Client: What kind of surface does the binder cover on this target, the SMODS and SLOG-associating 2TM effector domain-containing protein from Cellvibrio?

Consultant: A mostly helical face, mixing greasy side chains with polar and charged ones. Every structure and binding effect here is computed rather than measured.

Client: The target reads: MTNKELKFVASLKRSLKINVYVYAVVAITALCNSYFQFMPELNTVYSLALGIVFCFVSLSNYLGDTQLHKCSEIIDGLINKDPELIKRLNEIKEGKVKI

The starting minibinder reads: SLMEKFLRIFYRMKVKQNKRYVSMFKRIVSSLKLPNPEQAEKLRQLLKKAQKSLKKVERKLKNGGSLEEIFMQMMTYHSQMMQFAQVLKKVYNN

Co-folded model of the target and the binder:
């Protein structure tokens, strides 16, 4: 595996955490609009439904219960079966990788 | 509507992000030197299907496809990634 691929694996869960905040911001905005109607072109029913859906999506990402989280965990497990890859992964996480 | 524009921007962002994930998973599968060539080929084919599904979402976004069509195509993508995770789990348990 290249260092680029190992860096991707090392940072994947952190990259997925950003989605929690993005989905939460959208959910909060839509829920607030369902009550305050600051986006009047979006009626209360659609805004509430959108808010609820994005709340569930945000919660799924927070709990790490998405397909990408599962893929990340399994790939980490496969790397842990190879001591050389573990060593290289730990070097990348510690910032000791050059070149 | 304004919300429709936001949702289309959101889907464009998700397509771009997921295309990067699929591309990297393809490289990782090739690099792991999996012992069972049948499982390795199945993993490769699922990622190819997932990449194709993301391209279909991207085309629907460019062509002004309905949000329902875009949602259904995204669900197809997620189903393919679920199958990918299931095959990976079998590889790990071996």
């Amino acid at each position: 595996m290249t260092n680029k691929e190992l860096k991707f694996v090392a940072s994947l869960k952190r990259s997925l955490k950003i989605n929690v905040y993005v989905y939460a911001v959208v959910a909060i905005t839509a829920l607030c609009n369902s009550y305050f109607q600051f986006m009047p072109e979006l009626n209360t029913v659609y805004s509430l439904a959108l808010g609820i859906v994005f709340c569930f999506v945000s919660l799924s990402n927070y709990l790490g219960d998405t397909q990408l989280h599962k893929c990340s965990e399994i790939i980490d497990g496969l790397i842990n079966k190879d001591p050389e890859l573990i060593k290289r992964l730990n070097e990348i996480k510690e910032g000791k990788v050059k070149i | 509507s304004l919300m429709e524009k936001f949702l289309r921007i959101f889907y464009r962002m998700k397509v771009k992000q997921n295309k990067r994930y699929v591309s990297m998973f393809k490289r990782i599968v090739s690099s792991l030197k999996l012992p069972n060539p049948e499982q390795a080929e199945k993993l490769r084919q699922l990622l190819k299907k997932a990449q194709k599904s993301l391209k279909k979402v991207e085309r629907k976004l460019k062509n002004g496809g309905s949000l329902e069509e875009i949602f259904m195509q995204m669900m197809t993508y997620h189903s393919q990634m679920m199958q990918f995770a299931q095959v990976l789990k079998k590889v790990y348990n071996n």

Take the binder's Lys14 to Glu, Asn18 to Leu and Ser31 to Gln: good idea or bad idea?

Consultant: The start, our first parent, has no reliable pose, so its contacts are unknown. Bad idea; predicted binding drops, and no dependable pose emerges to explain why.

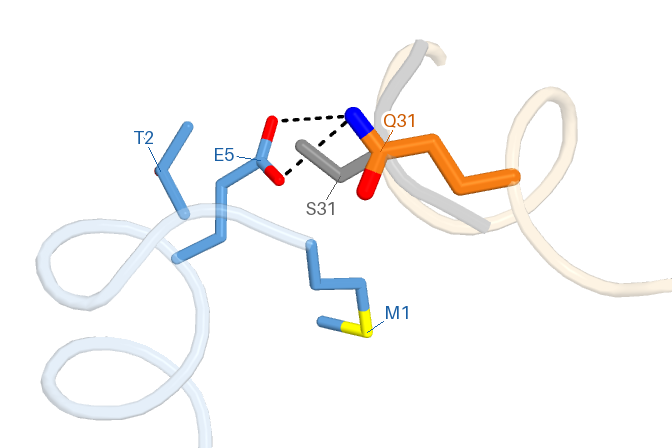
Ser31 to Gln near target Met1, Thr2 and Glu5, with the old side chain gray, the new one orange and target residues blue. The close-ups each come from a single predicted structure, whose polar contacts are dashed; some don't hold up in repeat predictions, and the text doesn't count them.

Client: Could Phe25 to Trp, Arg27 to Asp and Lys89 to Arg boost affinity?

Consultant: No, this candidate is predicted to bind less well. Its placement also remains uncertain.

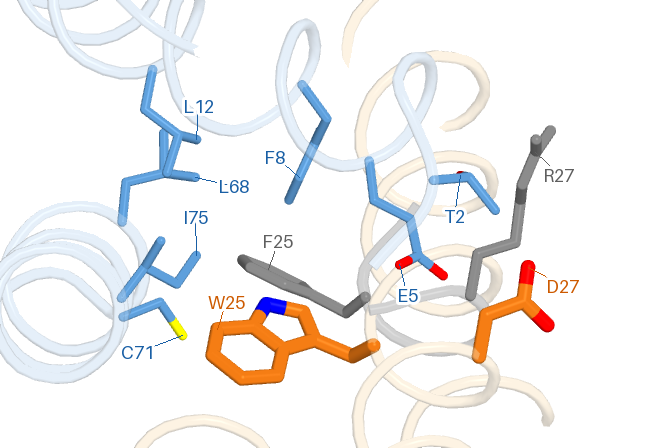
Phe25 to Trp and Arg27 to Asp, with target Glu5, Phe8, Leu12 and Cys71.

Client: With Phe6 to Met, Phe84 to Met and Lys89 to His, does the binder hold on differently?

Consultant: Not really; the prediction is about the same, again without a trustworthy pose.

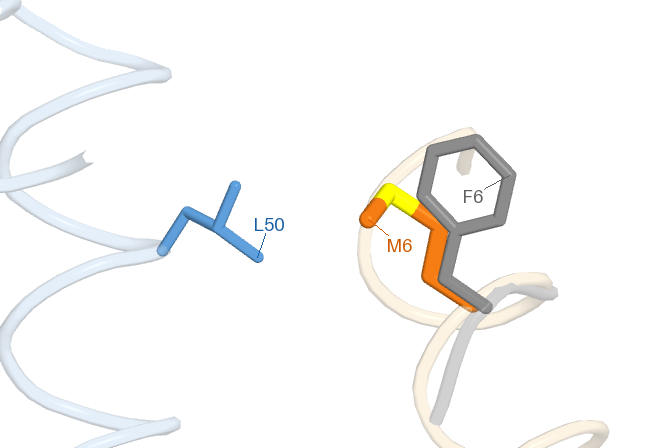
Phe6 to Met near target Leu50, with the old binder overlaid on the new pose.

Client: Phe10 to Tyr: good idea or bad?

Consultant: Neither, really. Predicted binding holds steady, and the added hydroxyl leaves the docking unresolved.

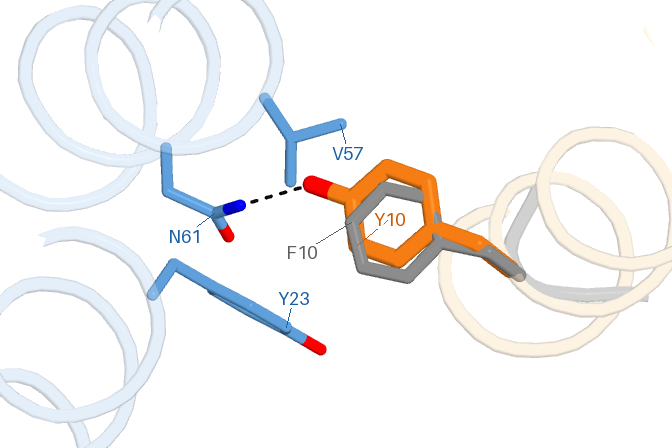
Phe10 to Tyr near target Tyr23, Val57 and Asn61, with the old binder overlaid on the new pose.

Client: Could Leu2 to Asp strengthen binding?

Consultant: No, it is expected to stay level. There is still no convincing pose, so the start remains the parent.

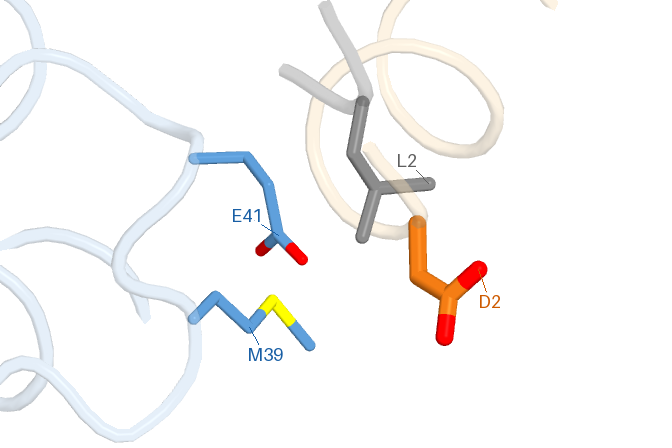
Leu2 to Asp, with target Met39 and Glu41.

Client: Does Tyr21 to Phe, in the first helix, alter the hold?

Consultant: Yes, it is predicted to hold on better, and becomes the parent. A credible pose appears, with Phe21 against the target's Phe8, Leu12, Leu16 and Leu68. A ring plausibly suits that greasy patch, but tyrosine has one too, so these contacts don't fully explain the gain.

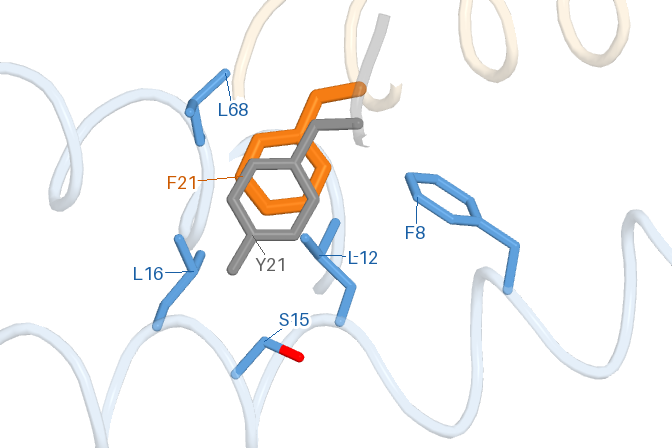
Tyr21 to Phe, with target Phe8, Leu12, Leu16 and Leu68.

Client: The binder's Arg27 forms a salt bridge with target Glu5 and lies near the like-charged Lys4. Is Arg27 to Lys a good idea?

Consultant: Bad idea; predicted binding drops and the pose becomes unreliable. The charge is unchanged, so arginine's reach and broad, flat tip may matter.

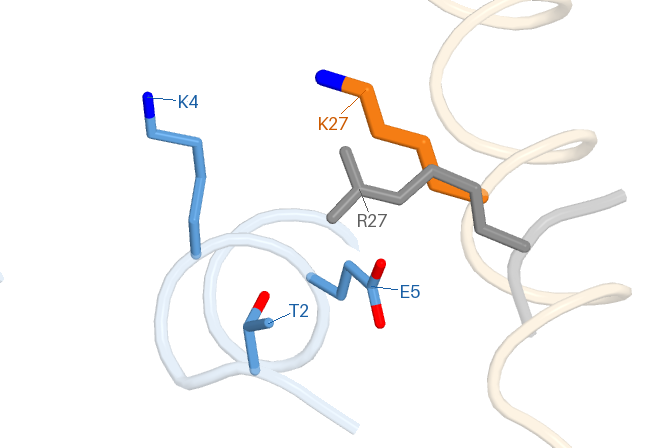
Arg27 to Lys, with target Thr2, Lys4 and Glu5.

Client: Phe10 rests on the target's Tyr23, Val57 and Asn61. Could Phe10 to Leu boost affinity?

Consultant: No, computed binding stays level, and we keep the parent. Leucine only grazes target Val22, Val57 and Asn61, suggesting a smaller greasy residue is tolerable here.

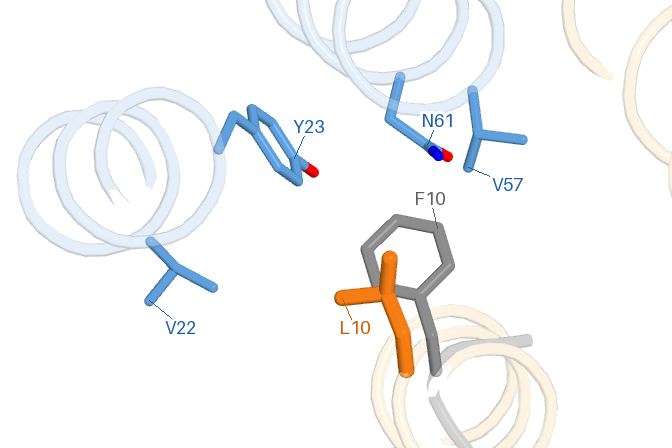
Phe10 to Leu, with target Val22, Tyr23, Val57 and Asn61.

Client: Now combine Phe10 to Leu with Phe25 to Met and Leu88 to Phe. Phe25 touches target Leu12, Cys71 and Ile75; Leu88, in the third helix, touches Cys71, Ile74 and Ile75. Any difference?

Consultant: Yes, it loses much of its predicted hold, along with any reliable pose. Leu10 alone is tolerated, so suspicion falls on the other changes or the combination.

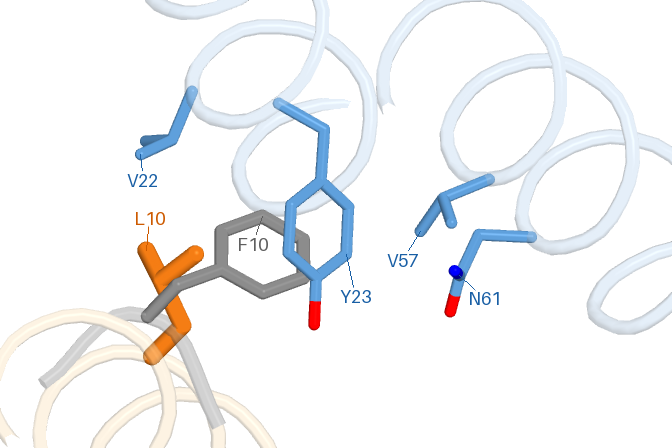
Phe10 to Leu, with target Val22, Tyr23, Val57 and Asn61.

Client: What about Phe25 to Trp, Leu32 to Val and Ala85 to Ser? Leu32, in a loop, meets target Met1, while Ala85 brushes Gln67, Cys71 and Ile74.

Consultant: Bad idea; predicted binding falls sharply and the placement turns uncertain. Tryptophan may be too bulky there, though no change is isolated.

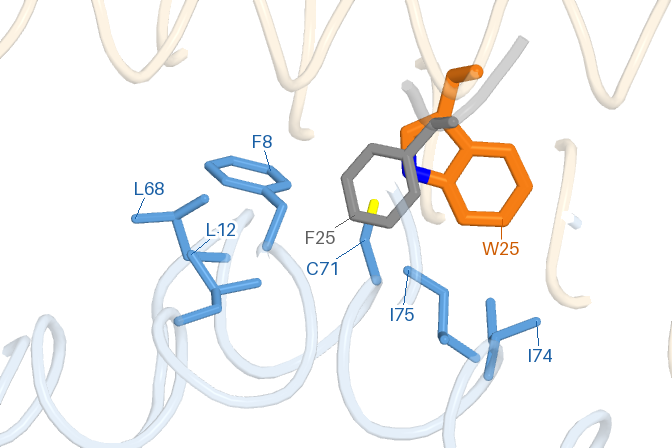
Phe25 to Trp, with target Phe8, Leu12, Cys71 and Ile75.

Client: Could Lys14 to Arg, Phe21 to Tyr and Met82 to Ala boost affinity? Lys14 hydrogen-bonds to target Tyr23, touches Asn61 and pairs with Asp65. Phe21 occupies its greasy patch, and Met82 meets target Gln67.

Consultant: Yes, they are predicted to, and this becomes the parent. Arg14 keeps those contacts and adds a hydrogen bond to target Asn61. Tyr21 keeps the packing and hydrogen-bonds to target Ser15 and Asn19, while Ala82 still meets Gln67. The extra bonds may help, but the start also has Tyr21, so its value probably depends on the other changes.

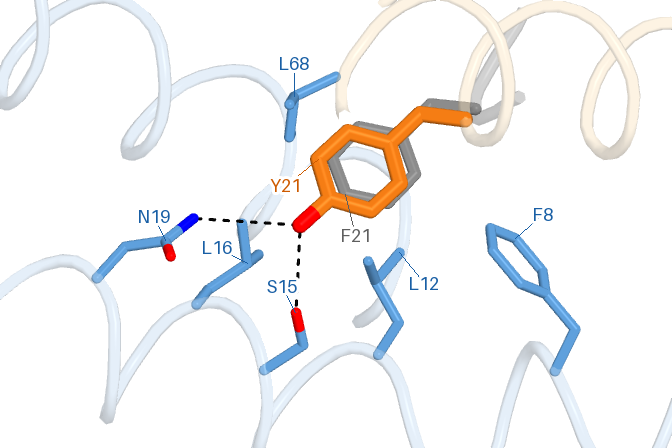
Phe21 to Tyr, with target Phe8, Leu12, Ser15 and Asn19.

Client: Met24 contacts target Lys4, Glu5 and Phe8; His78 contacts Gly64; Tyr92 contacts Ile74, Gly77, Leu78 and Lys81. Do Met24 to Tyr, His78 to Asn and Tyr92 to Trp alter the hold?

Consultant: Yes, it is predicted to be far weaker. Tyr24 keeps only Phe8, Asn78 hardly reaches Gly64, and Trp92 packs similarly but loses a backbone hydrogen bond to Lys81. Tyr21 also loses its bond to target Asn19, so the cost may be spread around.

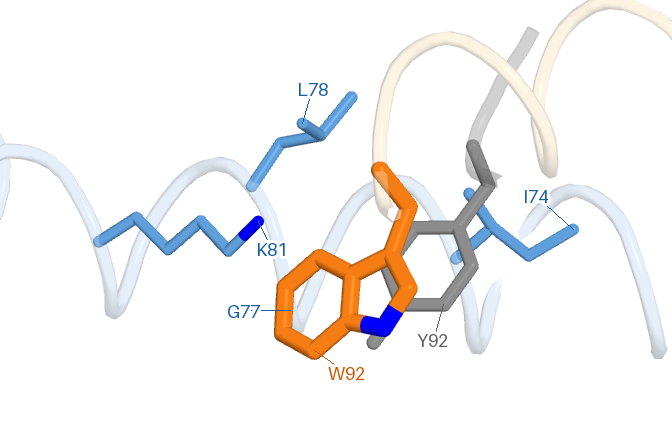
Tyr92 to Trp, with target Ile74, Gly77, Leu78 and Lys81.

Client: Phe71 to His, Ala85 to Gly and Leu88 to Ile: good or bad? Phe71 lies on target Val57 and Ser60, and the other two sit by Cys71 and Ile74.

Consultant: Bad; predicted binding drops. His71 meets target Phe56 and Val57, Gly85 makes only faint contact, and Ile88 trades Cys71 for Leu78. A more polar ring may suit that spot poorly, or glycine may loosen the helix.

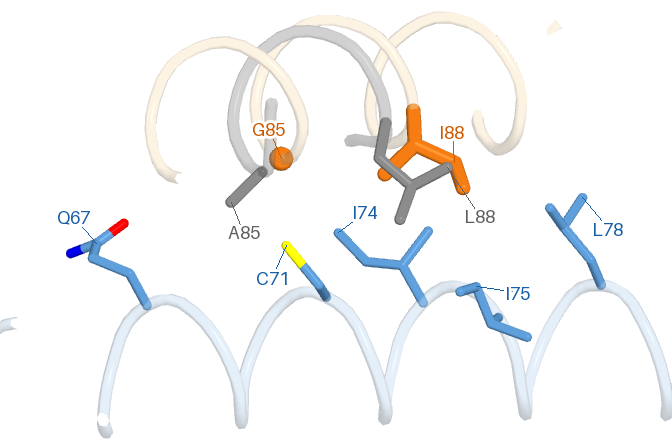
Leu88 to Ile and Ala85 to Gly, with target Cys71, Ile74, Ile75 and Leu78.

Client: Could Tyr21 to Ile, Ser31 to Trp and Ala82 to Thr help? Tyr21 packs and hydrogen-bonds as before, Ser31 touches target Met1 and bonds to Glu5, and Ala82 touches Gln67.

Consultant: No, they are expected to reduce binding. Ile21 loses target Leu16 and both hydrogen bonds, Trp31 gains Leu85 but drops the Glu5 bond, and Thr82 stays on Gln67. Losing the ring at 21 is one plausible cause.

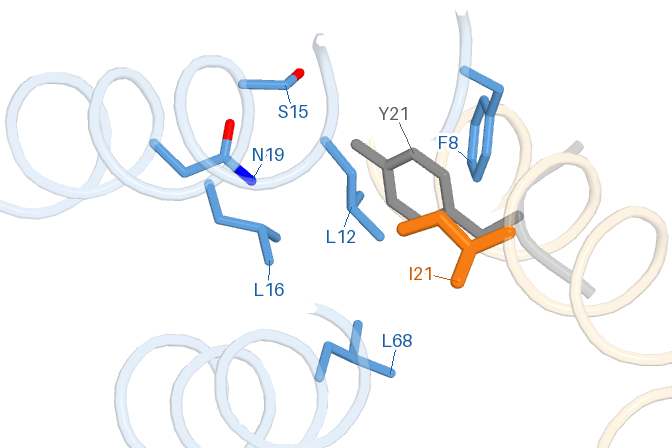
Tyr21 to Ile, with target Phe8, Leu12, Ser15, Leu16 and Asn19.

Client: In this parent, Phe10 touches target Tyr23, Val57 and Asn61. Does Phe10 to Tyr make a difference now?

Consultant: Yes, the modelled hold weakens. Tyr10 keeps only Val57, and the binder's Met3, Phe6 and Leu7 lose target Phe54, Val26 and Val57, respectively. Accommodating the hydroxyl may shift this end of the helix.

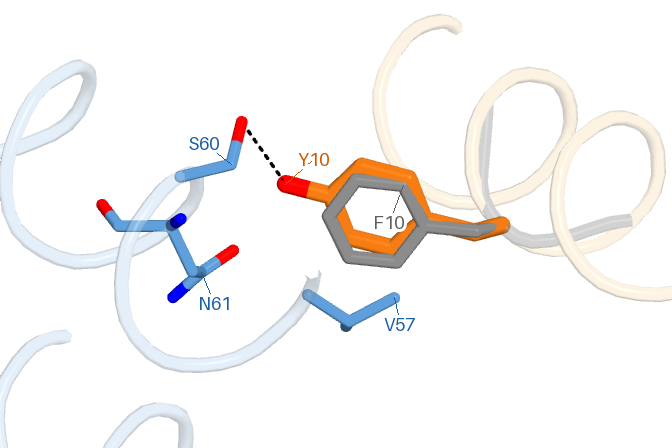
Phe10 to Tyr near target Val57, Ser60 and Asn61, with the old binder overlaid on the new pose.

Client: Phe25 to Ile, Leu32 to Phe and Ala85 to Val: good or bad? Phe25 touches target Phe8, Leu12, Cys71 and Ile75, Leu32 touches Met1, and Ala85 skims Gln67, Cys71 and Ile74.

Consultant: Good; predicted affinity rises greatly, making this the parent. Ile25 touches only Cys71, Phe32 spans target Met1, Leu78 and Leu85, and Val85 settles on Gln67. The binder's Lys89 gains target Ile74, though Ser31 loses its Glu5 bond. Phe32's wider greasy contact may outweigh the losses, but the three changes share the credit.

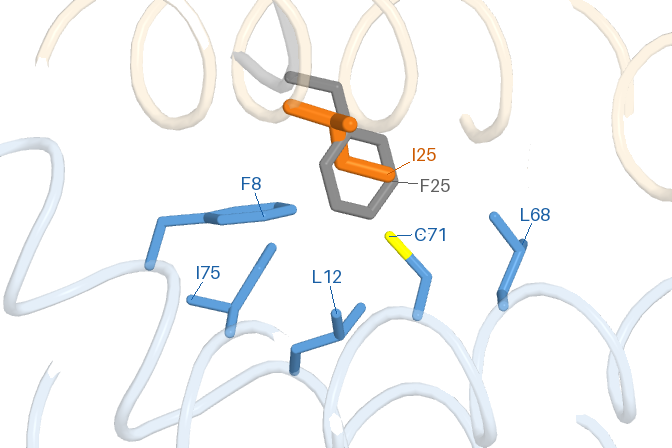
Phe25 to Ile, with target Phe8, Leu12, Cys71 and Ile75.

Client: Ile28 sits against target Met1, Glu5, Phe8 and Ile75. Could Ile28 to Val boost affinity?

Consultant: No, predicted binding stays level, so the parent stands. Val28 meets target Glu5, Val9 and Ile75, while the binder's Ile25 picks up Phe8, perhaps compensating.

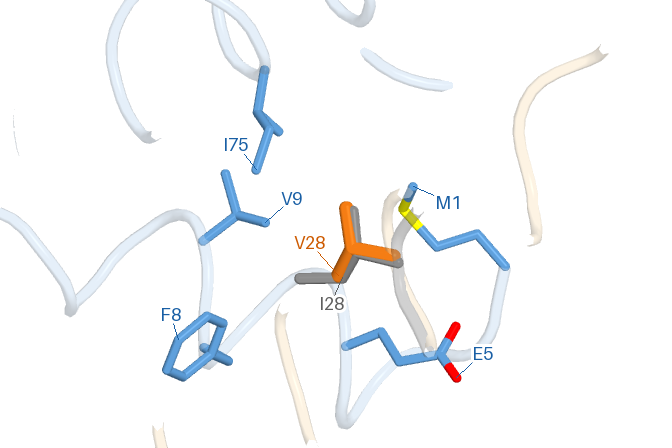
Ile28 to Val, with target Met1, Glu5, Phe8, Val9 and Ile75.

Client: Do Phe10 to Tyr, Asn18 to His and Lys89 to Gln alter the hold? Phe10 has its usual partners, Asn18 grazes target Leu68, and Lys89 touches Ile74.

Consultant: Yes, the predicted hold is far weaker. Tyr10 hydrogen-bonds to target Asn61, His18 packs against Gly64 and Leu68, and Gln89 keeps Ile74. Yet the binder's Leu7 loses target Phe54 and Val57, and Tyr11 loses Val57. The new bond may come at the expense of nearby packing, though any of the changes could contribute.

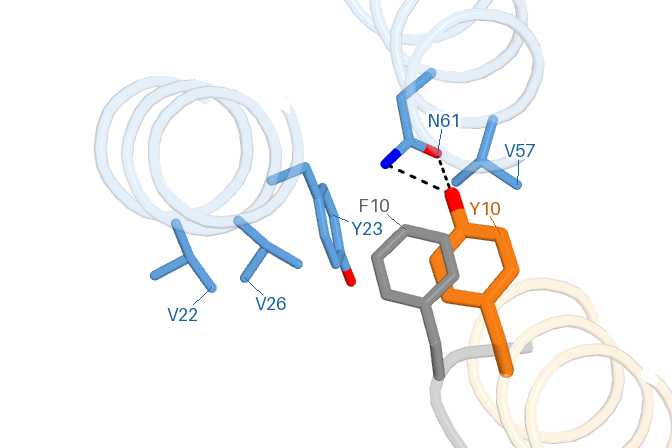
Phe10 to Tyr, with target Tyr23, Val26, Val57 and Asn61.

Client: Which design comes out best?

Consultant: The parent carrying Arg14, Ile25, Phe32, Ala82 and Val85, with Tyr21 restored. It has a confidently modelled interface and far better predicted binding than the start.

Its sequence is: SLMEKFLRIFYRMRVKQNKRYVSMIKRIVSSFKLPNPEQAEKLRQLLKKAQKSLKKVERKLKNGGSLEEIFMQMMTYHSQMAQFVQVLKKVYNN

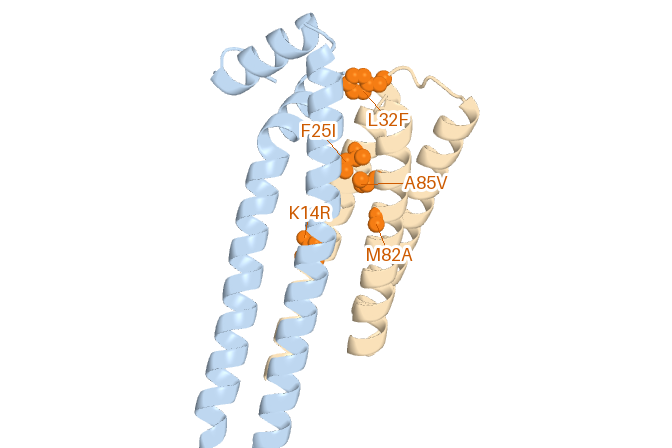
The whole final complex, with the target pale blue, the binder pale orange and side chains differing from the start as orange spheres.

Client: So what does this target want?

Consultant: The predictions favor greasy packing supported by well-placed polar groups. At binder position 21, that means an aromatic ring on target Phe8, Leu12, Leu16 and Leu68. They favor arginine at 14, facing target Tyr23, Asn61 and Asp65, and at 27, facing Glu5. Positions 3, 7 and 10 supply hydrophobic cover around target Phe54 and Val57, and the third helix adds Phe71, Leu88 and Tyr92. Ile25, Phe32 and Val85 are favored as a set, while 28 accepts isoleucine or valine.

They argue against lysine at 27 and, once the binder is docked, tyrosine at 10. Tryptophan at 25 and isoleucine at 21 also look risky, though both appear only alongside other changes.